# Recognizing a Greasy Helix Edged with Acid: A Nanobody Case Study

Some protein surfaces pose a mixed problem. Here, helices present oily side chains with acidic and amide groups set among them, and beside them a strand and nearby loops offer exposed backbone. A binder must bury grease without stranding charge, and it must also satisfy the strand. The target is a putative pre-16S rRNA nuclease from Erysipelotrichales, and the binder is a nanobody.

The structures and binding effects described here are all computed, not measured, and only experiments could confirm them.

Target sequence: MARIIGLDLGSVTCGVAISDATGLVARTLKTIRFPSEDYDICFDEVLDLLEKNQVKKVVLGLPKHMNGDIGTRAEISIQFAEELKKEGYDVTLWDERLTTVSATRILLEGDVSRKKRKKIIDQLAAVEILQGYLDQQNGGV

Starting nanobody: DVQLQESGGGLVQAGGSLRLSCAASGSISSFLILGWWRQAPGKEREFVARINVLGGIVLADSVKGRFTISIDSAENTLALQMNRLKPEDTAVYYCFAQNSDGYWGQGTQVTVSS

A model of the two together, with the target as the first chain:
């Protein structure tokens, strides 16, 4: 099964998730850290991961405002996707408002520190983006 | 290497209820996402429900209002409460858990008679 990479592009980090051998579920792969808003460095590292893992399909999170407006963050992600397409990759933008990360309620966090919670949220974001895409592609009725 | 084991499947009349459990050999709190998928004969495996480590829940449209997913930390199990079961819910139900790796259970049969 061809692997798919999911991306959560932030201003200083890019979370990376990858599909498992079944193609049904996402797992964490890496968090890319780069100088604030230096997206060229992030892009080069993403290309390296795509080649290293022999991935042709990318799902990139699209951060919209809750009212659906496209802001500066979304424009950056759109441009990042277009640059990946120019490199020959199949890129789908995924609306992050539809992931559970933005609407998540805390059921298990009674013992979790604020710093640890932030790290978990960062790891989870890319996984939820890719998993949402995979659920749609592999979900039946 | 984590092992997942489903239990609670069986035969039930339409309109009835079943509760599935998934026991993990490691701490269930170590996973980012846990969930349930199902596969009916001759069909592809389809998404049912998932819960993430922060308590976010996603249910497939076909089960909303009838199924509830939960984590029982004291028992170290993932549960799926299935109410108002329909014949089209008949399938093998698989537990899934993931972190940097993904793990599937062996499946438990649920059969809903009309």
């Amino acid at each position: 099964m061809a692997r798919i990479i999911g991306l959560d592009l932030g201003s200083v980090t890019c979370g990376v998730a990858i599909s498992d051998a079944t193609g049904l579920v996402a797992r964490t792969l890496k968090t890319i850290r780069f100088p604030s808003e230096d997206y060229d460095i992030c892009f080069d590292e993403v290309l390296d991961l795509l080649e290293k893992n022999q991935v042709k399909k990318v799902v990139l999170g699209l951060p919209k405002h809750m009212n659906g407006d496209i802001g500066t963050r979304a424009e950056i992600s759109i441009q990042f996707a277009e640059e990946l397409k120019k490199e020959g990759y199949d890129v789908t933008l995924w609306d992050e408002r539809l992931t559970t990360v933005s609407a998540t309620r805390i059921l298990l966090e009674g013992d979790v520190s604020r710093k640890k919670r932030k790290k978990i949220i960062d790891q989870l974001a890319a996984v939820e983006i890719l998993q949402g895409y995979l659920d749609q592609q592999n979900g039946g009725v | 290497d984590v092992q997942l084991q489903e239990s609670g499947g069986g035969l039930v009349q339409a309109g009835g209820s079943l509760r599935l459990s998934c026991a993990a050999s490691g701490s269930i709190s170590s996973f980012l996402i846990l969930g349930w998928w199902r596969q009916a004969p001759g069909k592809e495996r389809e998404f049912v429900a998932r819960i993430n480590v922060l308590g976010g829940i996603v249910l497939a449209d076909s089960v909303k209002g009838r199924f509830t997913i939960s984590i029982d930390s004291a028992e170290n199990t993932l549960a799926l409460q299935m109410n108002r079961l329909k014949p089209e819910d008949t399938a093998v139900y698989y537990c899934f858990a993931q972190n940097s790796d993904g793990y599937w259970g062996q499946g438990t049969q649920v059969t809903v008679s009309s």

Numbering simply runs along each chain as shown. On the target, Ile121, Leu124 and Val127 supply helical grease, Glu128 and Asp135 supply negative charge, and Val25 to Thr28 form the strand. In the starting model, the binder's CDR1 and CDR2 met the helices, while CDR3 lay along the strand.

## 1. N52Y with S100N

The first mutant carried two substitutions. In CDR2, the binder's Asn52 packed against the target's Leu124 and hydrogen-bonded to Glu128. In CDR3, Ser100 only grazed the target's Arg27 and Thr28. The pair was predicted to be strongly deleterious, so the starting nanobody remained the best design so far. The model settled on no reliable placement for either new side chain. Tyrosine's bulk may have been hard to fit at position 52, but the two effects cannot be separated.

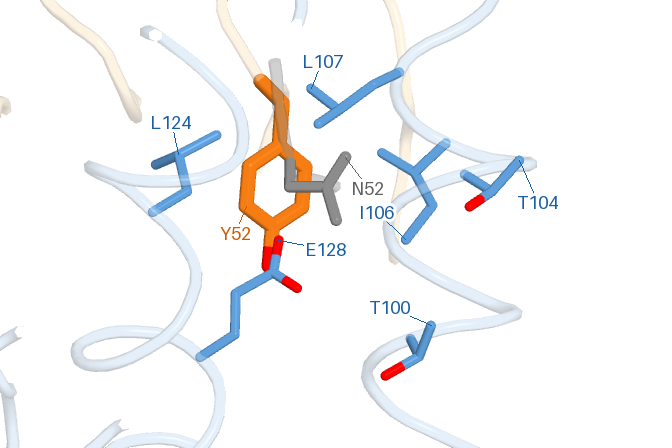
Close-up of N52Y, with the old side chain in gray, the new one in orange and target residues, including Leu124 and Glu128, in blue. Here and below, any dashes link polar atoms that lie close in one sampled model; the text follows the consensus of the predictions, so the two can differ.

## 2. R50V with S100A

The binder's Arg50, in CDR2, formed salt bridges with the target's Glu128 and Asp135 and packed on Gln131. This mutant replaced it with valine and also changed the lightly placed Ser100 to alanine. Predicted affinity fell sharply, and neither substitution was kept. The new contacts could not be read with confidence. Valine has no charge to offer two acids, a likely part of the loss, though S100A may have contributed.

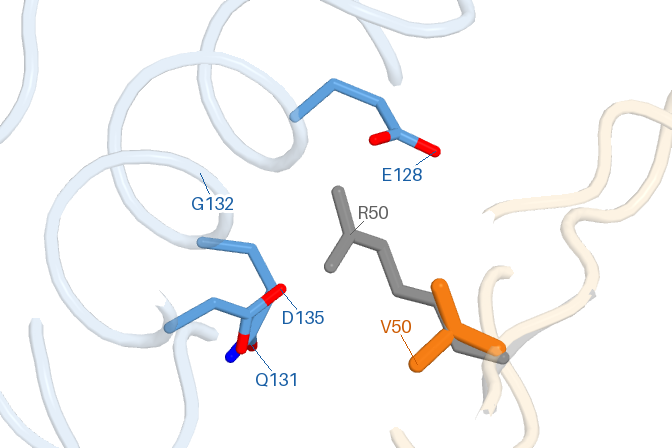
R50V laid onto the earlier design's pose, with the target's Glu128, Gln131, Gly132 and Asp135.

## 3. V53W with S100A

The binder's Val53, in CDR2, made only slight contact with the target's Leu108, Ile120 and Leu124. Here it became tryptophan, again alongside S100A in CDR3, where the serine skimmed Arg27 and Thr28. The mutant was predicted to be harmful, and the best design so far stood unchanged. The modelled interface was too uncertain to show where the tryptophan went. Its much larger ring system may not have been accommodated, but the paired change leaves that open.

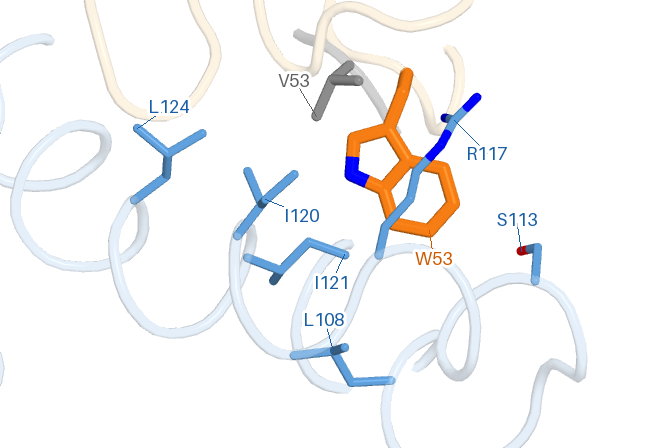
Close-up of V53W beside target residues including Leu108, Ile120 and Leu124.

## 4. N52M with F96Y

Two contact residues changed together. The binder's Asn52 packed on the target's Leu124 and hydrogen-bonded to Glu128, while Phe96, in CDR3, packed on Val25 of the strand. The double mutant was predicted to be strongly deleterious and was set aside. No dependable new contacts emerged. Methionine cannot replace asparagine's hydrogen bond to the acid, and tyrosine brings a polar hydroxyl to a greasy contact. Either could have hurt, and nothing here tells them apart.

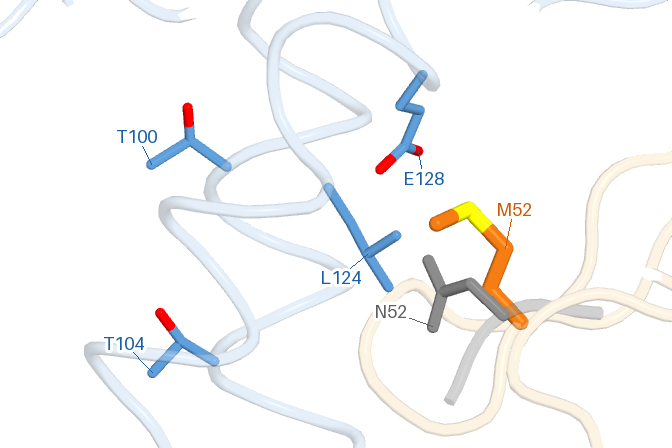
Close-up of N52M near the target's Thr100, Thr104, Leu124 and Glu128.

## 5. L54N

This mutant had a single substitution in CDR2. The binder's Leu54 packed on the target's Ile121 and Leu124, and its backbone hydrogen-bonded with the backbone of Ile106. Asparagine was predicted to be deleterious, so leucine stayed. The model gave no trustworthy position for the new residue. A likely reason is polarity: an amide is a poor substitute for a greasy side chain between isoleucine and leucine.

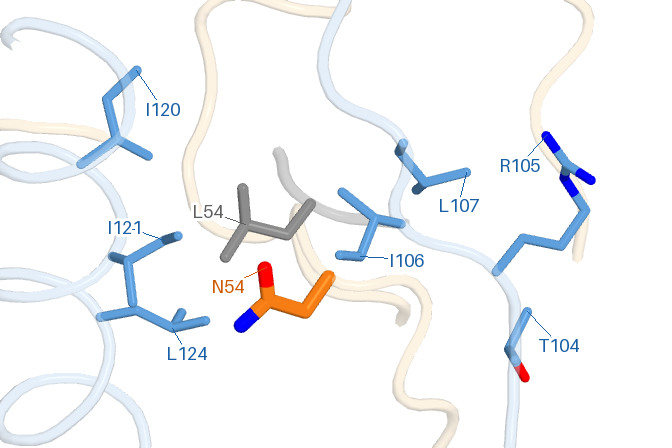
Close-up of L54N among target residues including Ile106, Ile121 and Leu124.

## 6. L32R

In CDR1, the binder's Leu32 packed on the target's Leu124. The substitution put a long, positively charged arginine there. Predicted affinity dropped by a large margin, and the best design so far kept its leucine. How arginine would sit could not be determined. Placing a charge against a leucine probably cost more than any new contact returned.

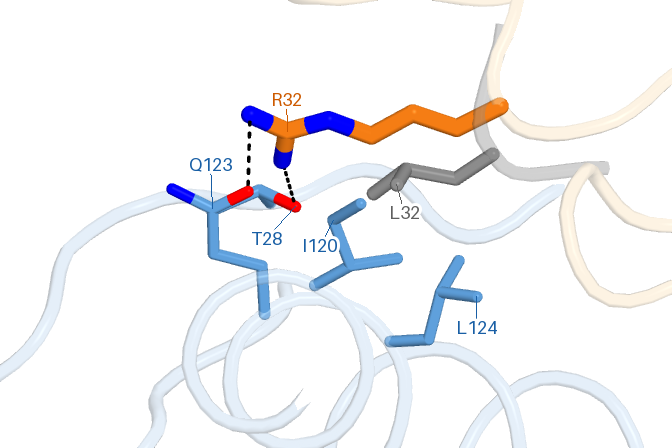
Close-up of L32R with the target's Thr28, Ile120, Gln123 and Leu124.

## 7. I33L

Next door in CDR1, the binder's Ile33 packed on the target's Leu124 and Val127. Leucine has the same number of carbons, differently branched. The substitution was predicted to be neutral and was not carried forward. This time the contacts were legible: Leu33 packed on the target's Gln131 instead. The similar size and greasiness of the two side chains may explain why the shift mattered so little.

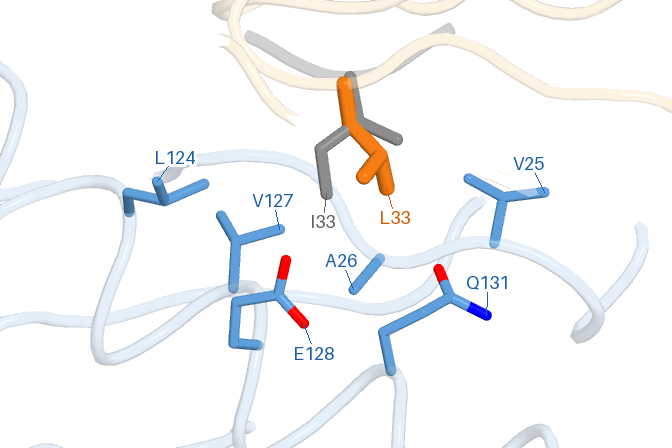
Close-up of I33L with target residues including Leu124, Val127 and Gln131.

## 8. L32V

Position 32 was changed again, now to valine, which is still greasy but smaller than the leucine that packed on the target's Leu124. The mutant was predicted to be strongly harmful, and Leu32 was retained. Valine's contacts could not be assigned confidently. Since this substitution kept the greasy character, lost size is the likelier problem: the shorter side chain may fill the contact with Leu124 poorly.

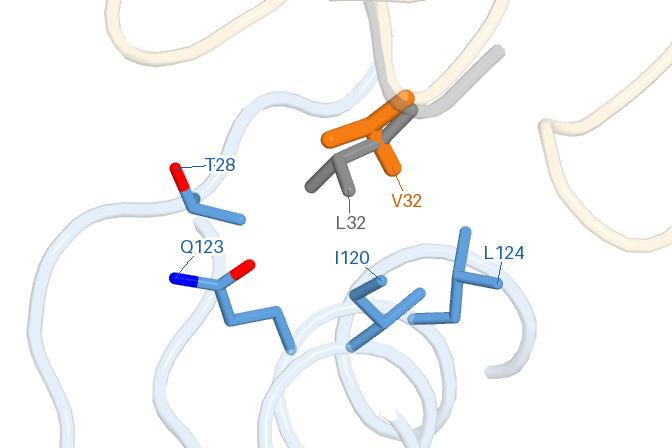
Close-up of L32V with the target's Thr28, Ile120, Gln123 and Leu124.

## 9. L54G

Glycine replaced the binder's Leu54, removing the side chain that packed on the target's Ile121 and Leu124. The residue's backbone had also bonded with that of Ile106. Predicted affinity fell, and the substitution was rejected. The model did not define the altered contacts reliably. Glycine has no side chain with which to cover the greasy patch, which probably accounts for at least some of the loss.

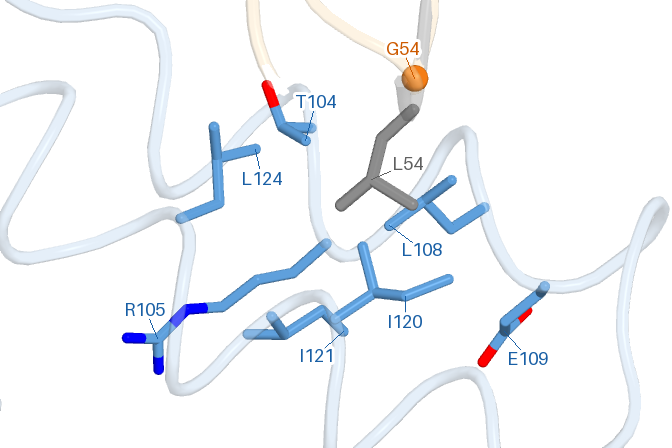
Close-up of L54G near target residues including Leu108, Ile120, Ile121 and Leu124.

## 10. I51M with S100L

The binder's Ile51, in CDR2, had no steady contact with the target, and Ser100 brushed only Arg27 and Thr28. They became methionine and leucine. The mutant was predicted to be deleterious, leaving the best design so far as it was. Its new contacts were unresolved. The old ones were so slight that they do not explain the result, nor show which substitution was responsible.

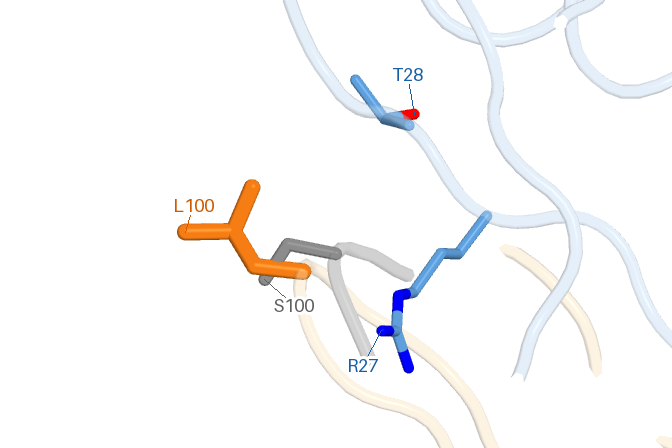
Close-up of S100L with the target's Arg27 and Thr28.

## 11. I57V with G102R

The binder's Ile57, in CDR2, lacked a steady target contact. Gly102, in CDR3, lightly touched the target's Arg27. Valine and arginine took their places. Together they were predicted to be harmful, and neither was adopted. No firm picture of the new interface formed. Arginine at 102 would bring positive charge towards another arginine, a plausible source of trouble, though I57V cannot be excluded.

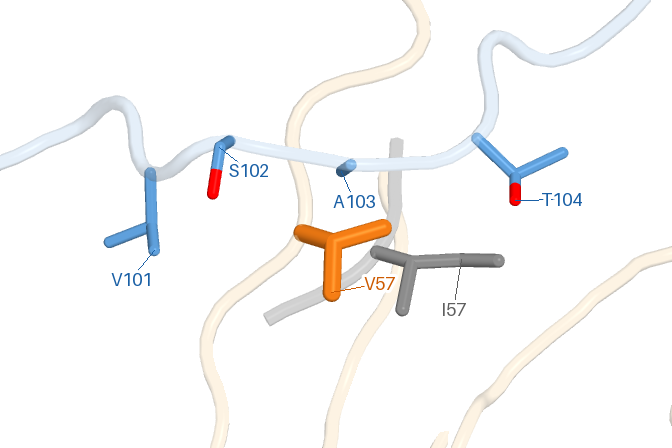
Close-up of I57V near the target's Val101, Ser102, Ala103 and Thr104.

## 12. S29L with G102A

The binder's Ser29, in CDR1, made no steady contact with the target, and Gly102 again began with its light touch on Arg27. The substitutions were leucine and alanine. This mutant was predicted to be beneficial, and both changes were carried forward in the new best design so far.

Ala102 now packed on the target's Asp20, while Leu29 still had no steady partner. Elsewhere, the binder's Phe47 gained a backbone-to-backbone hydrogen bond with Asn138, Val58 packed on Val141, and Gln98 hydrogen-bonded to Gln131. Alanine's small added methyl may have helped, but the credit cannot be divided.

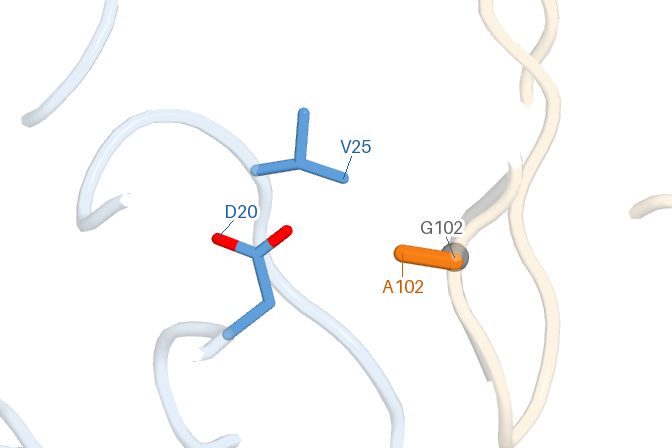
Close-up of G102A with the target's Asp20 and Val25.

## 13. D101G

The binder's Asp101, in CDR3, just reached the target's Arg27. Glycine removed its acidic side chain. Predicted affinity rose, and D101G joined the best design so far. Gly101 still made only marginal contact with Arg27, and the backbone bond between the binder's Phe47 and the target's Asn138 disappeared. These contacts do not explain the gain, especially as an acid beside an arginine would ordinarily seem favorable.

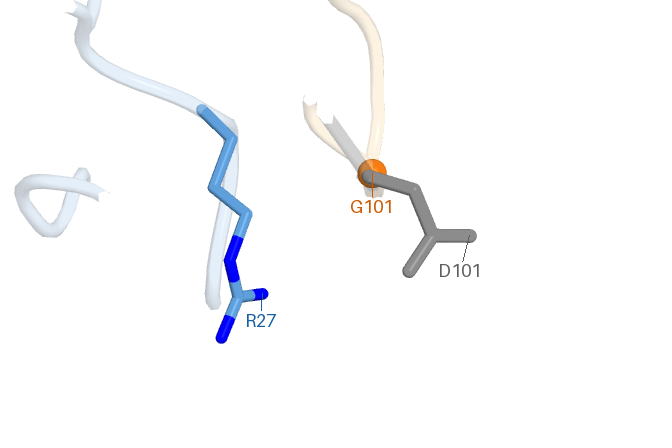
Close-up of D101G with the target's Arg27.

## 14. I33P

In the updated design, the binder's Ile33 packed on the target's Leu124, Val127 and Glu128. Proline replaced it. The substitution was predicted to be strongly deleterious, so isoleucine remained. The model offered no reliable contacts for Pro33. Proline is smaller than isoleucine and may cover this surface less well, whereas the similarly sized leucine had been tolerated.

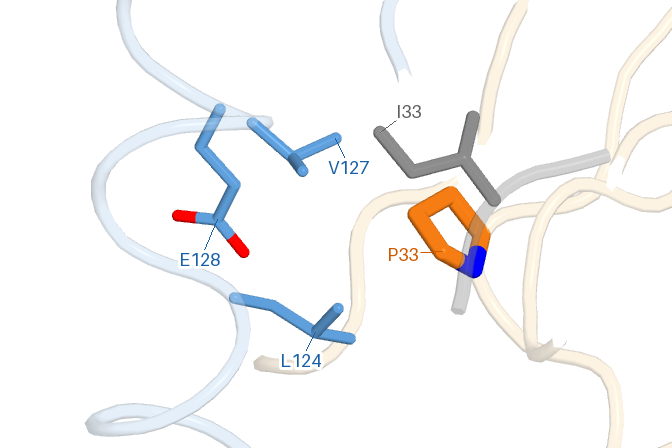
Close-up of I33P with the target's Leu124, Val127 and Glu128.

## 15. Q98T

The binder's Gln98, in CDR3, used its side chain to hydrogen-bond to the target's Ala26 backbone and to Gln131. Threonine is shorter, but combines a hydroxyl with a methyl. The mutant was predicted to be strongly beneficial and became the best design so far.

Thr98 kept the bond to the Ala26 backbone, lost the one to Gln131, and packed on Val25, Ala26 and Arg27. The Phe47 backbone bond with Asn138 returned, while Val53 no longer packed on the target's Leu108. Threonine's mix of polar and greasy groups probably suits this strand.

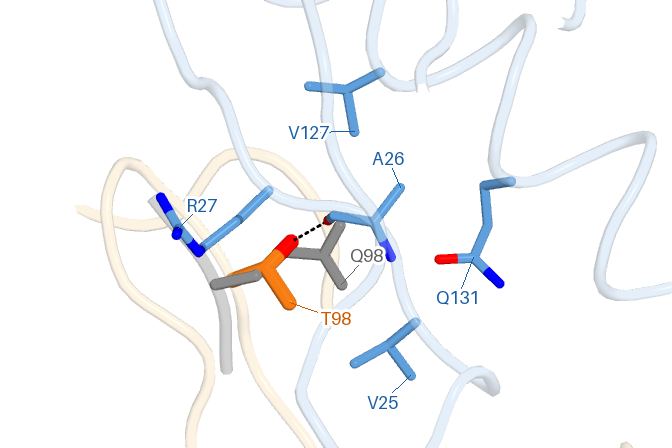
Close-up of Q98T with the target's Val25, Ala26, Arg27, Val127 and Gln131.

## 16. L29R with R50H

The binder's Leu29 still had no steady target contact. Arg50 held salt bridges with the target's Glu128 and Asp135, and packed on Gln131 and Asp135. Arginine and histidine replaced them. The combination was predicted to be neutral, and neither substitution was kept.

Arg29 scarcely met the target's Glu109. His50 packed on Gln131 and hydrogen-bonded to Asp135, but the salt bridges were gone, as was a backbone bond between the binder's Asp61 and the target's Gly140. Histidine's remaining polar link may have limited the cost, though L29R could have masked some of it.

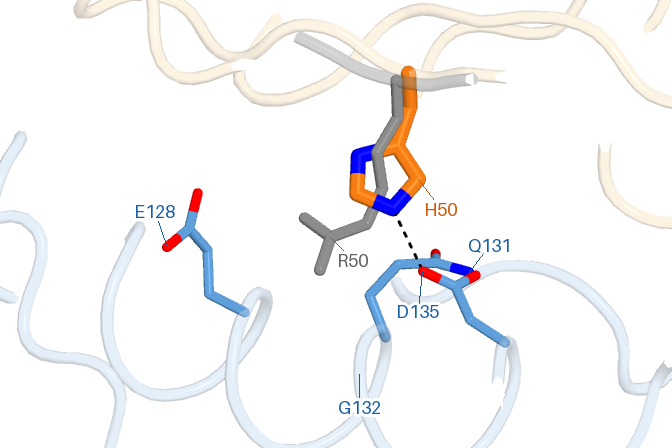
Close-up of R50H with the target's Glu128, Gln131, Gly132 and Asp135.

## The best design overall

The mutant carrying S29L, Q98T, D101G and G102A finished as the best overall, with predicted affinity far above that of the starting nanobody and a confidently modelled interface.

Final nanobody: DVQLQESGGGLVQAGGSLRLSCAASGSILSFLILGWWRQAPGKEREFVARINVLGGIVLADSVKGRFTISIDSAENTLALQMNRLKPEDTAVYYCFATNSGAYWGQGTQVTVSS

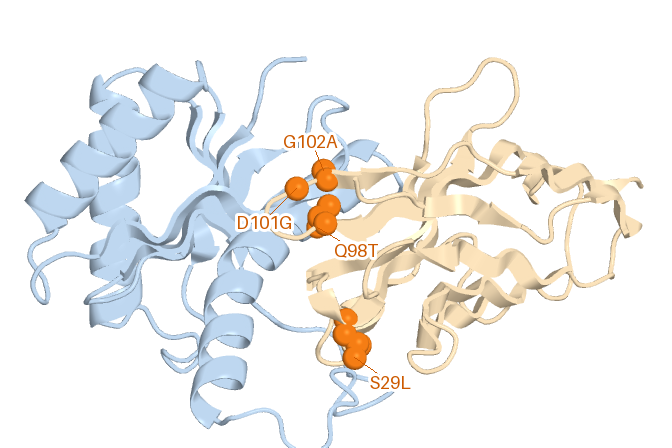
The whole final complex, with the target in pale blue, the binder in pale orange and the side chains that differ from the start as orange spheres.

## What this target wants from a binder

Against the helices, the predictions favor leucine at binder positions 32 and 54, facing the target's Leu124, with Ile121 also beneath position 54. Position 32 tolerated neither a charge nor a shorter greasy side chain, and position 54 neither an amide nor glycine. Position 33 favors a greasy side chain of isoleucine's size: leucine was neutral, proline harmful.

Near Glu128 and Asp135, the predictions favor a polar or positive group at position 50. Arginine makes salt bridges there, and histidine seemed tolerable, while valine fared badly in a paired mutant. Asn52 is best kept, since both mutants that changed it lost heavily, though each carried a second change.

Along the strand, threonine at 98 is the clearest gain, joining a hydrogen bond to Ala26's backbone with close packing. Asn99 and Ser100 add backbone hydrogen bonds to Thr28 and Arg27 in the final model. Every change at Ser100 accompanied a loss, but never alone. Small residues look best at 101 and 102: glycine helped at 101 for unclear reasons, and alanine at 102 came with S29L. Phe96 packs on Val25 and is prudently kept, although tyrosine was tried only alongside N52M.

The predictions advise against charge or lost bulk at Leu32, lost grease at Leu54, proline at 33, and an uncharged greasy residue at 50. More tentatively, they disfavor tryptophan at 53 and arginine at 102.